User: The target is 4-aminobutyrate aminotransferase from Burkholderiales, possibly just one domain of it. The site is a mostly helical surface mixing small and hydrophobic side chains with charged ones, and the binder is a nanobody, numbered sequentially along its chain.

Target sequence: MAVLTVLDIIKDEGLLARATAIGERMRERLRGLAKQHHVIADVRGLGAMTGLELSTEGDLHRPATDLAAALKTEAAKRGLIILTCGNYNNIIRMMPPLTIEDAVLDEGLEIIEQSLVAAMQAQH

Starting nanobody: QVQLVESGGGLVQAGGSLRLSCAASGSISRFRLTGWYRQAPGKQRELVAAIFRDGVIVYADSVKGRFTLSRDNAKNTVYLQMNSLKPEDTAVYYCNVFDDDGYWGQGTQVTVSS

Folding the sequences together gives this model.
């Protein structure tokens, strides 16, 4: 039954525009975290998809692969499943559903910060 | 079903101001996201400014500090105050609301002459 695929395509322009608003909210929060945590070297994304690049002292030439793996583990302990990506697996990739409630999105971002702090402590 | 009526567009000189209004046929406070998007000829529709149900507002980098989004729940209306307009702001501006479905207005033209 592929009949509804045409209707989904017609909605794609509006969905991409909405996805951008969700993503910008995430990236604004994460850029705020980057000011507090220099291991966050870059915050970028397209639409709702957001990447958080981790590096040593914010240096993009020194990817923090082990920190990203630790962050993924700490987030899982707190009920948040995230992915790593990039050539050095030092980029945290997040893509929330477009229907996510504001409070649930905020809770997920709080878990990211808590997990980052825990991951940094475990690296010592 | 929700209907949206945009108004306030027009022709303005660079450096000028316009205020766009979007009147909704129903309560706008129930939507998860309400905002303004724009589309210039040959370009994709892009975010200008949006307000979430909890009141958080996001802006595109290109308009931060020049545009202000506000919402009047009693009038079911959202506003975009556009100051210090530039020719690059020339576009059709669309109002959008989203809950489980999204609804668009028909758009209002903003043209900024140099």
């Amino acid at each position: 039954m592929a009949v509804l695929t045409v209707l989904d395509i017609i909605k794609d322009e509006g969905l991409l525009a909405r996805a951008t608003a969700i993503g910008e909210r995430m990236r604004e929060r994460l850029r705020g975290l980057a000011k507090q945590h220099h291991v966050i070297a870059d915050v970028r994304g397209l639409g709702a998809m957001t990447g958080l690049e981790l590096s040593t002292e914010g240096d993009l030439h020194r990817p923090a692969t082990d920190l990203a793996a630790a962050l993924k583990t700490e987030a899982a302990k707190r009920g948040l499943i995230i992915l790593t990506c990039g050539n050095y697996n030092n980029i945290i990739r997040m893509m929330p559903p477009l229907t996510i409630e504001d409070a649930v999105l905020d809770e997920g971002l709080e878990i990211i910060e808590q997990s980052l702090v825990a991951a940094m402590q475990a690296q010592h | 079903q929700v209907q949206l009526v945009e108004s306030g567009g027009g022709l303005v000189q660079a450096g000028g101001s316009l205020r766009l209004s979007c009147a909704a046929s129903g309560s706008i406070s129930r939507f998860r996201l309400t905002g303004w998007y724009r589309q210039a000829p040959g370009k994709q529709r892009e975010l200008v400014a949006a307000i979430f149900r909890d009141g958080v507002i996001v802006y595109a980098d290109s308009v931060k500090g020049r545009f202000t989004l506000s919402r009047d729940n009693a009038k079911n209306t959202v506003y975009l105050q556009m100051n210090s307009l530039k020719p690059e702001d020339t576009a059709v501006y669309y109002c959008n609301v989203f809950d489980d479905d999204g609804y668009w207005g028909q758009g209002t033209q903003v043209t900024v002459s140099s």

How do they meet?

Advisor: All structures and outcomes here are computed, and none is measured. The nanobody's CDR2 lies against target A21, I22, E24, R25 and D102, while CDR1 reaches R18, A21, T99 and E101. CDR3 touches R18, and framework residues meet E13, A17, T20 and E28.

User: What does F52→Y do in CDR2?

Advisor: Predicted binding is much weaker, and the model cannot place the nanobody reliably. F52 rests against target A21, I22, R25 and D102. Tyrosine adds only a hydroxyl, so this largely nonpolar spot may have no room or partner for it.

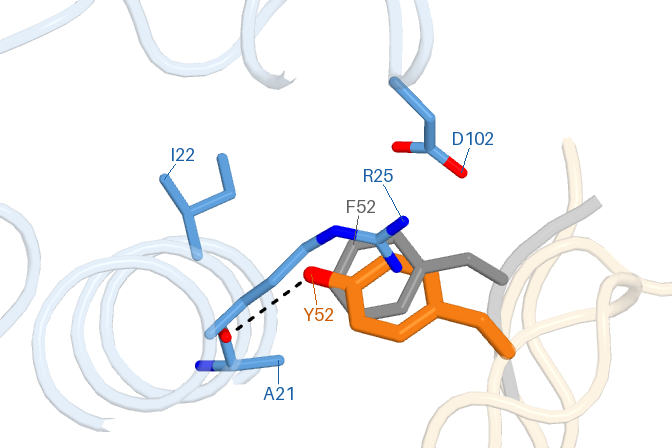
Close-up of F52→Y with target A21, I22, R25 and D102, showing the old side chain in gray, the new one in orange and target residues in blue. The close-ups each come from a single predicted structure, whose polar contacts are dashed; a bond that most other predictions lack is treated as absent in the text.

User: And F52→W?

Advisor: It is predicted to destabilize the complex severely, again without a trustworthy pose. The larger ring system plausibly cannot fit where phenylalanine meets target A21 and I22.

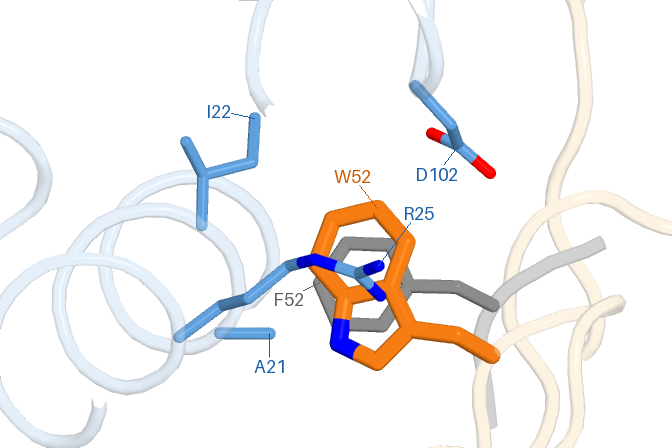
F52→W with target A21, I22, R25 and D102.

User: What about F98→L in CDR3?

Advisor: Predicted binding is essentially unchanged. Leucine leans on target R18 as phenylalanine does, suggesting that this contact needs no aromatic ring. The working design keeps F98.

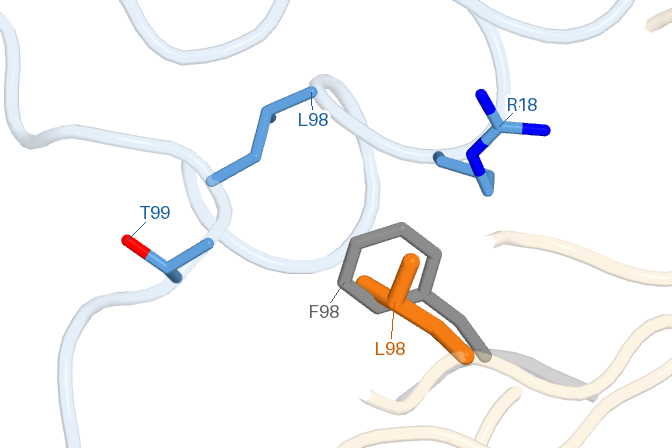
Nanobody F98→L with target R18, L98 and T99.

User: How does R53→K in CDR2 fare?

Advisor: Predicted binding is improved. R53 only grazes target E101 and D102, whereas K53 makes a backbone hydrogen bond to D102. The charge is the same, so lysine may simply let the loop settle closer. K53 joins the working design.

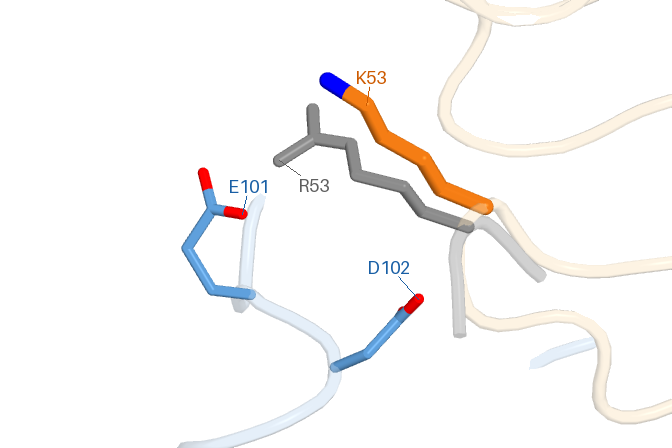
R53→K with target E101 and D102.

User: What happens with D54→N next door?

Advisor: Predicted affinity is far lower, and no reliable pose emerges. D54 forms a salt bridge with target R25 and a backbone hydrogen bond to D102. Asparagine has a similar shape but no charge, so the bridge probably outweighs any repulsion from target D102 and D106.

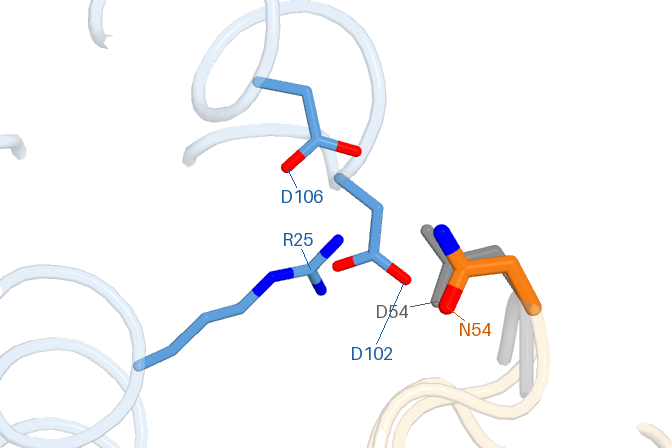
D54→N with target R25, D102 and D106.

User: What does R32→Q do in CDR1?

Advisor: Predicted binding is sharply reduced. R32 bridges to target E101, lies against T99 and hydrogen-bonds to its backbone, though it sits near the like-charged R18. Glutamine only brushes target R18, T99 and D102, and nanobody W104 loses contact with target G14. The likely cost is giving up those interactions with nothing in return.

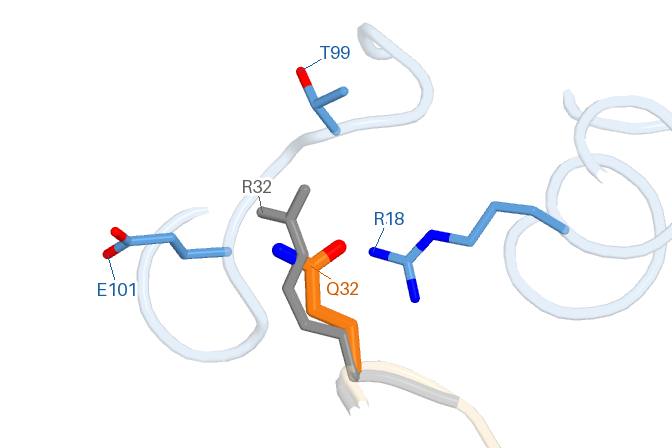
R32→Q with target R18, T99 and E101.

User: How about F52→M?

Advisor: Predicted binding is much weaker. Methionine still touches target A21, I22 and R25 but misses D102, and nanobody R32 no longer rests on target T99. A flexible chain seems a poor replacement for the flat ring.

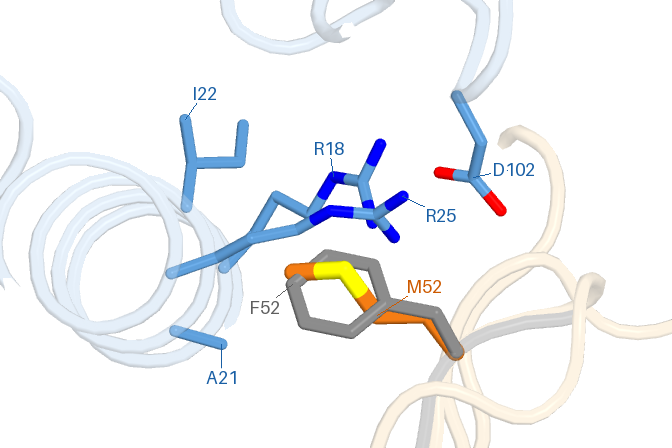
F52→M with target R18, A21, I22, R25 and D102.

User: And D54→H?

Advisor: This substitution is predicted to destabilize the complex greatly, leaving its arrangement uncertain. Histidine is bulkier and mostly neutral, so like asparagine it cannot supply aspartate's salt bridge to target R25.

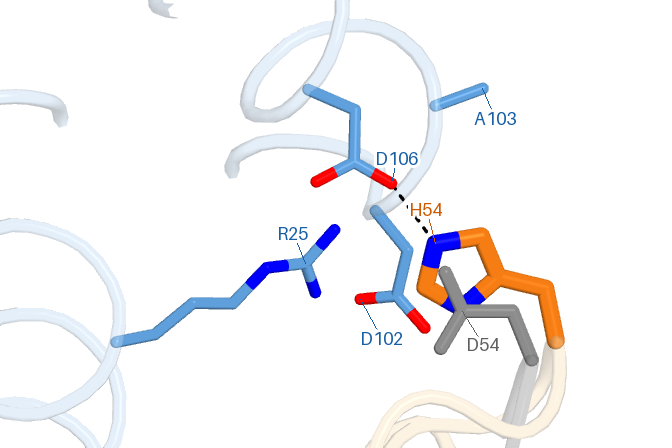
D54→H with target R25, D102, A103 and D106.

User: What comes of V56→E/V58→I in CDR2?

Advisor: Predicted affinity is much lower, with no dependable pose. Both valines touch target R25, and V58 also meets A21 and E24. Glutamate might be repelled by nearby target E24 and E28, but this variant cannot separate the two substitutions.

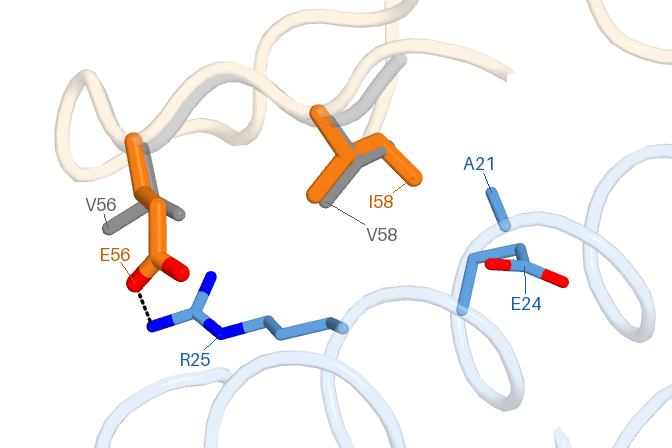
V56→E/V58→I with target A21, E24 and R25.

User: What about L33→R in CDR1?

Advisor: Predicted binding is drastically reduced, and the nanobody finds no convincing position. L33 nestles against target R18 and A21. Arginine would put a long, positive side chain beside R18, a likely mismatch in both size and charge.

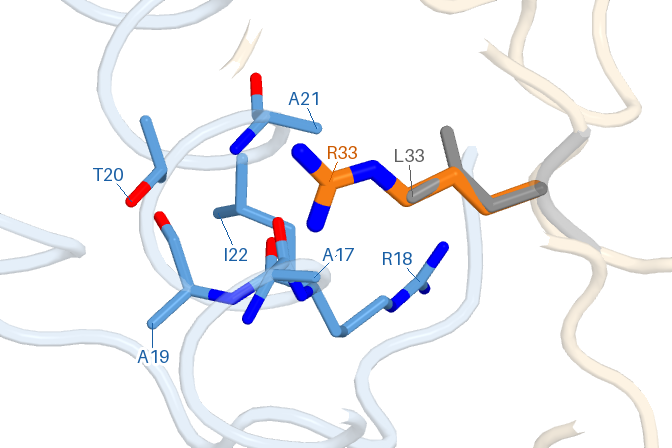
L33→R laid onto the earlier design's pose, with target A17, R18, A19, T20, A21 and I22.

User: How does R32→K/F52→I do?

Advisor: Predicted binding is far weaker, and the model settles on no clear pose. Lysine keeps the charge but may not reproduce arginine's bonds to target T99 and E101, while isoleucine removes the ring over A21 and I22. Either could be responsible.

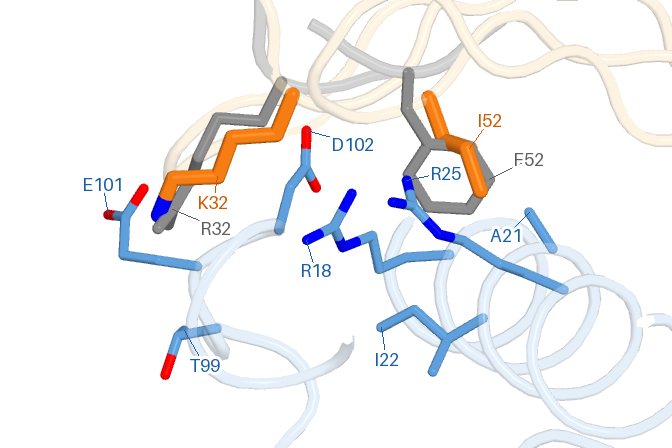
R32→K/F52→I laid onto the earlier design's pose, with target R18, A21, I22, R25, T99, E101 and D102.

User: And V56→Y?

Advisor: It is predicted to stabilize the complex. Valine reaches only target R25, whereas tyrosine lies against R25 and R29 and hydrogen-bonds to E28. An aromatic ring with a polar tip suits arginines flanking a glutamate, which probably explains the gain. Elsewhere, nanobody R32 loses its packing against target T99, and nanobody K64 is no longer near the like-charged target R31. Y56 enters the working design.

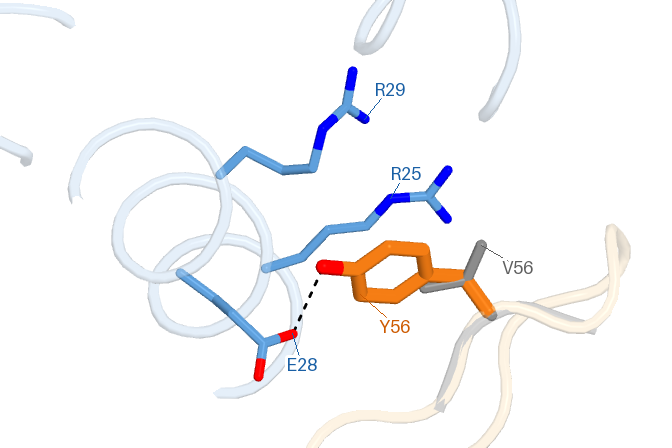
V56→Y with target R25, E28 and R29.

User: What does V58→I do alone?

Advisor: Predicted affinity stays about level, so V58 remains. Isoleucine keeps the contacts with target A21 and R25 but not E24, and nanobody D61 no longer sits near that like-charged glutamate. This tolerance points toward V56→E as the problem in the earlier pair, although the background now differs.

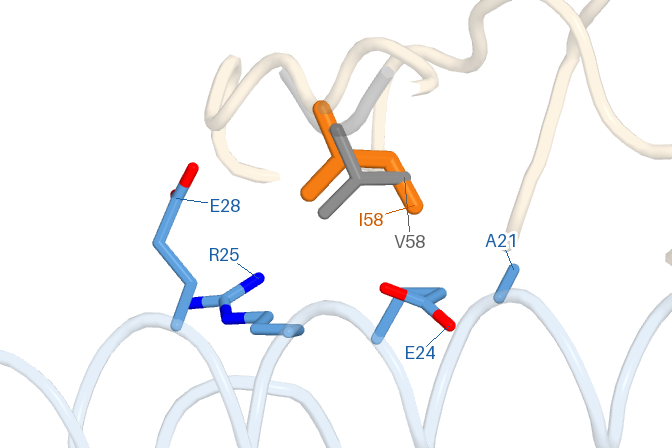
V58→I with target A21, E24, R25 and E28.

User: What about Y56→R/Y59→F in CDR2?

Advisor: Predicted binding is reduced. R56 still touches target R25 but brings a like charge close, and the contacts with E28 and R29 disappear. Nanobody position 59 only skims target E24 either way, and R32 regains its packing against target T99. Position 56 is the likelier cause, though it is not isolated.

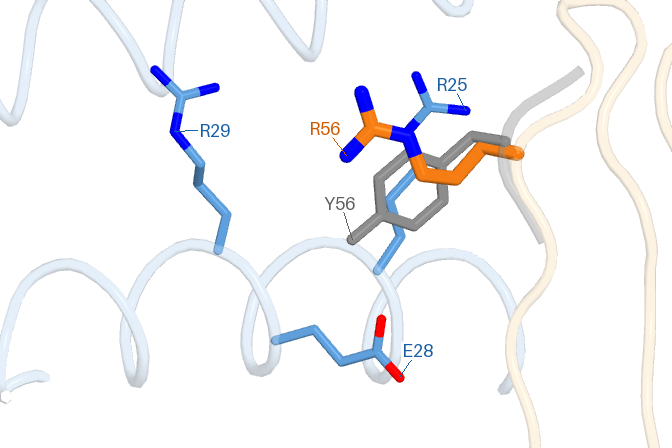
Y56→R with target R25, E28 and R29.

User: How does R32→S/D100→G, in CDR1 and CDR3, fare?

Advisor: Predicted binding is stronger, and both substitutions pass into the working design. R32, by now holding only its hydrogen bond to the target T99 backbone, gives way to a serine with a backbone hydrogen bond to target R18. Unlike the earlier glutamine, it gains a bond and replaces an arginine that is doing less. Nanobody position 100 has no lasting target contact before or after, so the contacts cannot explain any effect of glycine, and neither substitution earns sole credit.

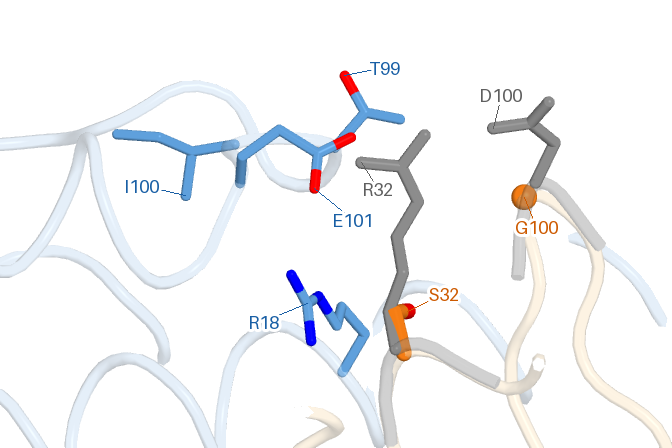
R32→S/D100→G with target R18, T99, I100 and E101.

User: And F52→I alone?

Advisor: Predicted affinity is far lower, with no credible pose. Branched isoleucine presumably cannot cover target A21, I22, R25 and D102 as the ring does. This substitution could therefore account for the earlier R32→K/F52→I result, leaving lysine's effect unknown.

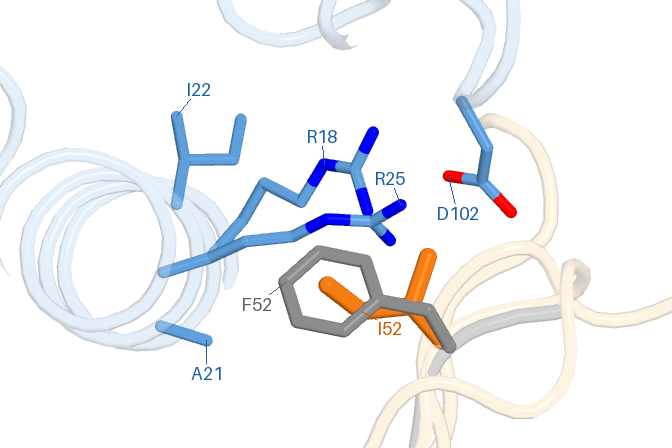
F52→I laid onto the earlier design's pose, with target R18, A21, I22, R25 and D102.

User: What happens with D54→Y/Y56→N?

Advisor: The pair is predicted to destabilize the complex heavily, and the pose is unresolved. Tyrosine at 54 cannot form the salt bridge to target R25, and asparagine at 56 is probably too short to span R25, E28 and R29. Their separate costs are unknown.

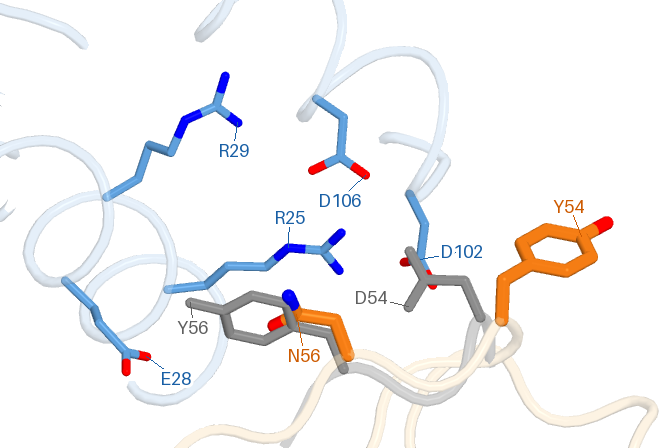
D54→Y/Y56→N with target R25, E28, R29, D102 and D106.

User: Which design is best overall?

Advisor: It is the one carrying R32→S/R53→K/V56→Y/D100→G. Its predicted binding is much stronger than the starting nanobody's, and its interface is modelled with confidence.

Its sequence is: QVQLVESGGGLVQAGGSLRLSCAASGSISRFSLTGWYRQAPGKQRELVAAIFKDGYIVYADSVKGRFTLSRDNAKNTVYLQMNSLKPEDTAVYYCNVFDGDGYWGQGTQVTVSS

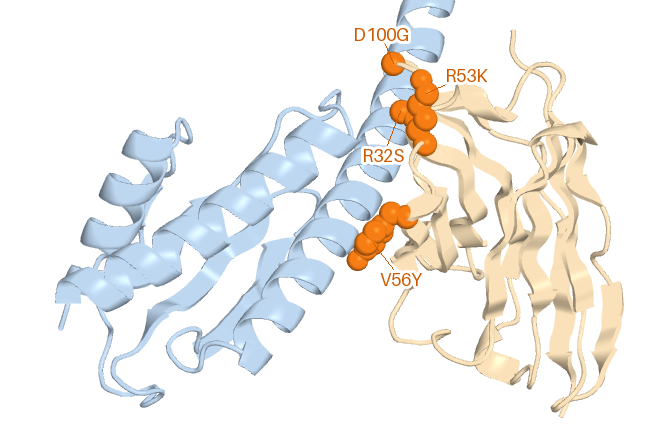
The whole final complex, with the target in pale blue, the nanobody in pale orange and side chains that differ from the start as orange spheres.

User: So what does this target want from a binder?

Advisor: The predictions favor a CDR2 built around target R25. That means phenylalanine at 52 over target A21 and I22, aspartate at 54 for the salt bridge, and tyrosine at 56 reaching target E28 and R29. Lysine is preferred to arginine at 53, beside target D102.

Around target R18, they favor leucine over arginine at nanobody position 33, and serine at 32 together with glycine at 100. Position 58 accepts valine or isoleucine, and position 98 phenylalanine or leucine. Framework Y37, L47, K64 and W104 add contacts but are untested.

The predictions argue against reshaping F52, removing the charge at 54, or placing glutamine at 32. Less certainly, because those variants carry other substitutions, they also disfavor a charged or short polar side chain at 56.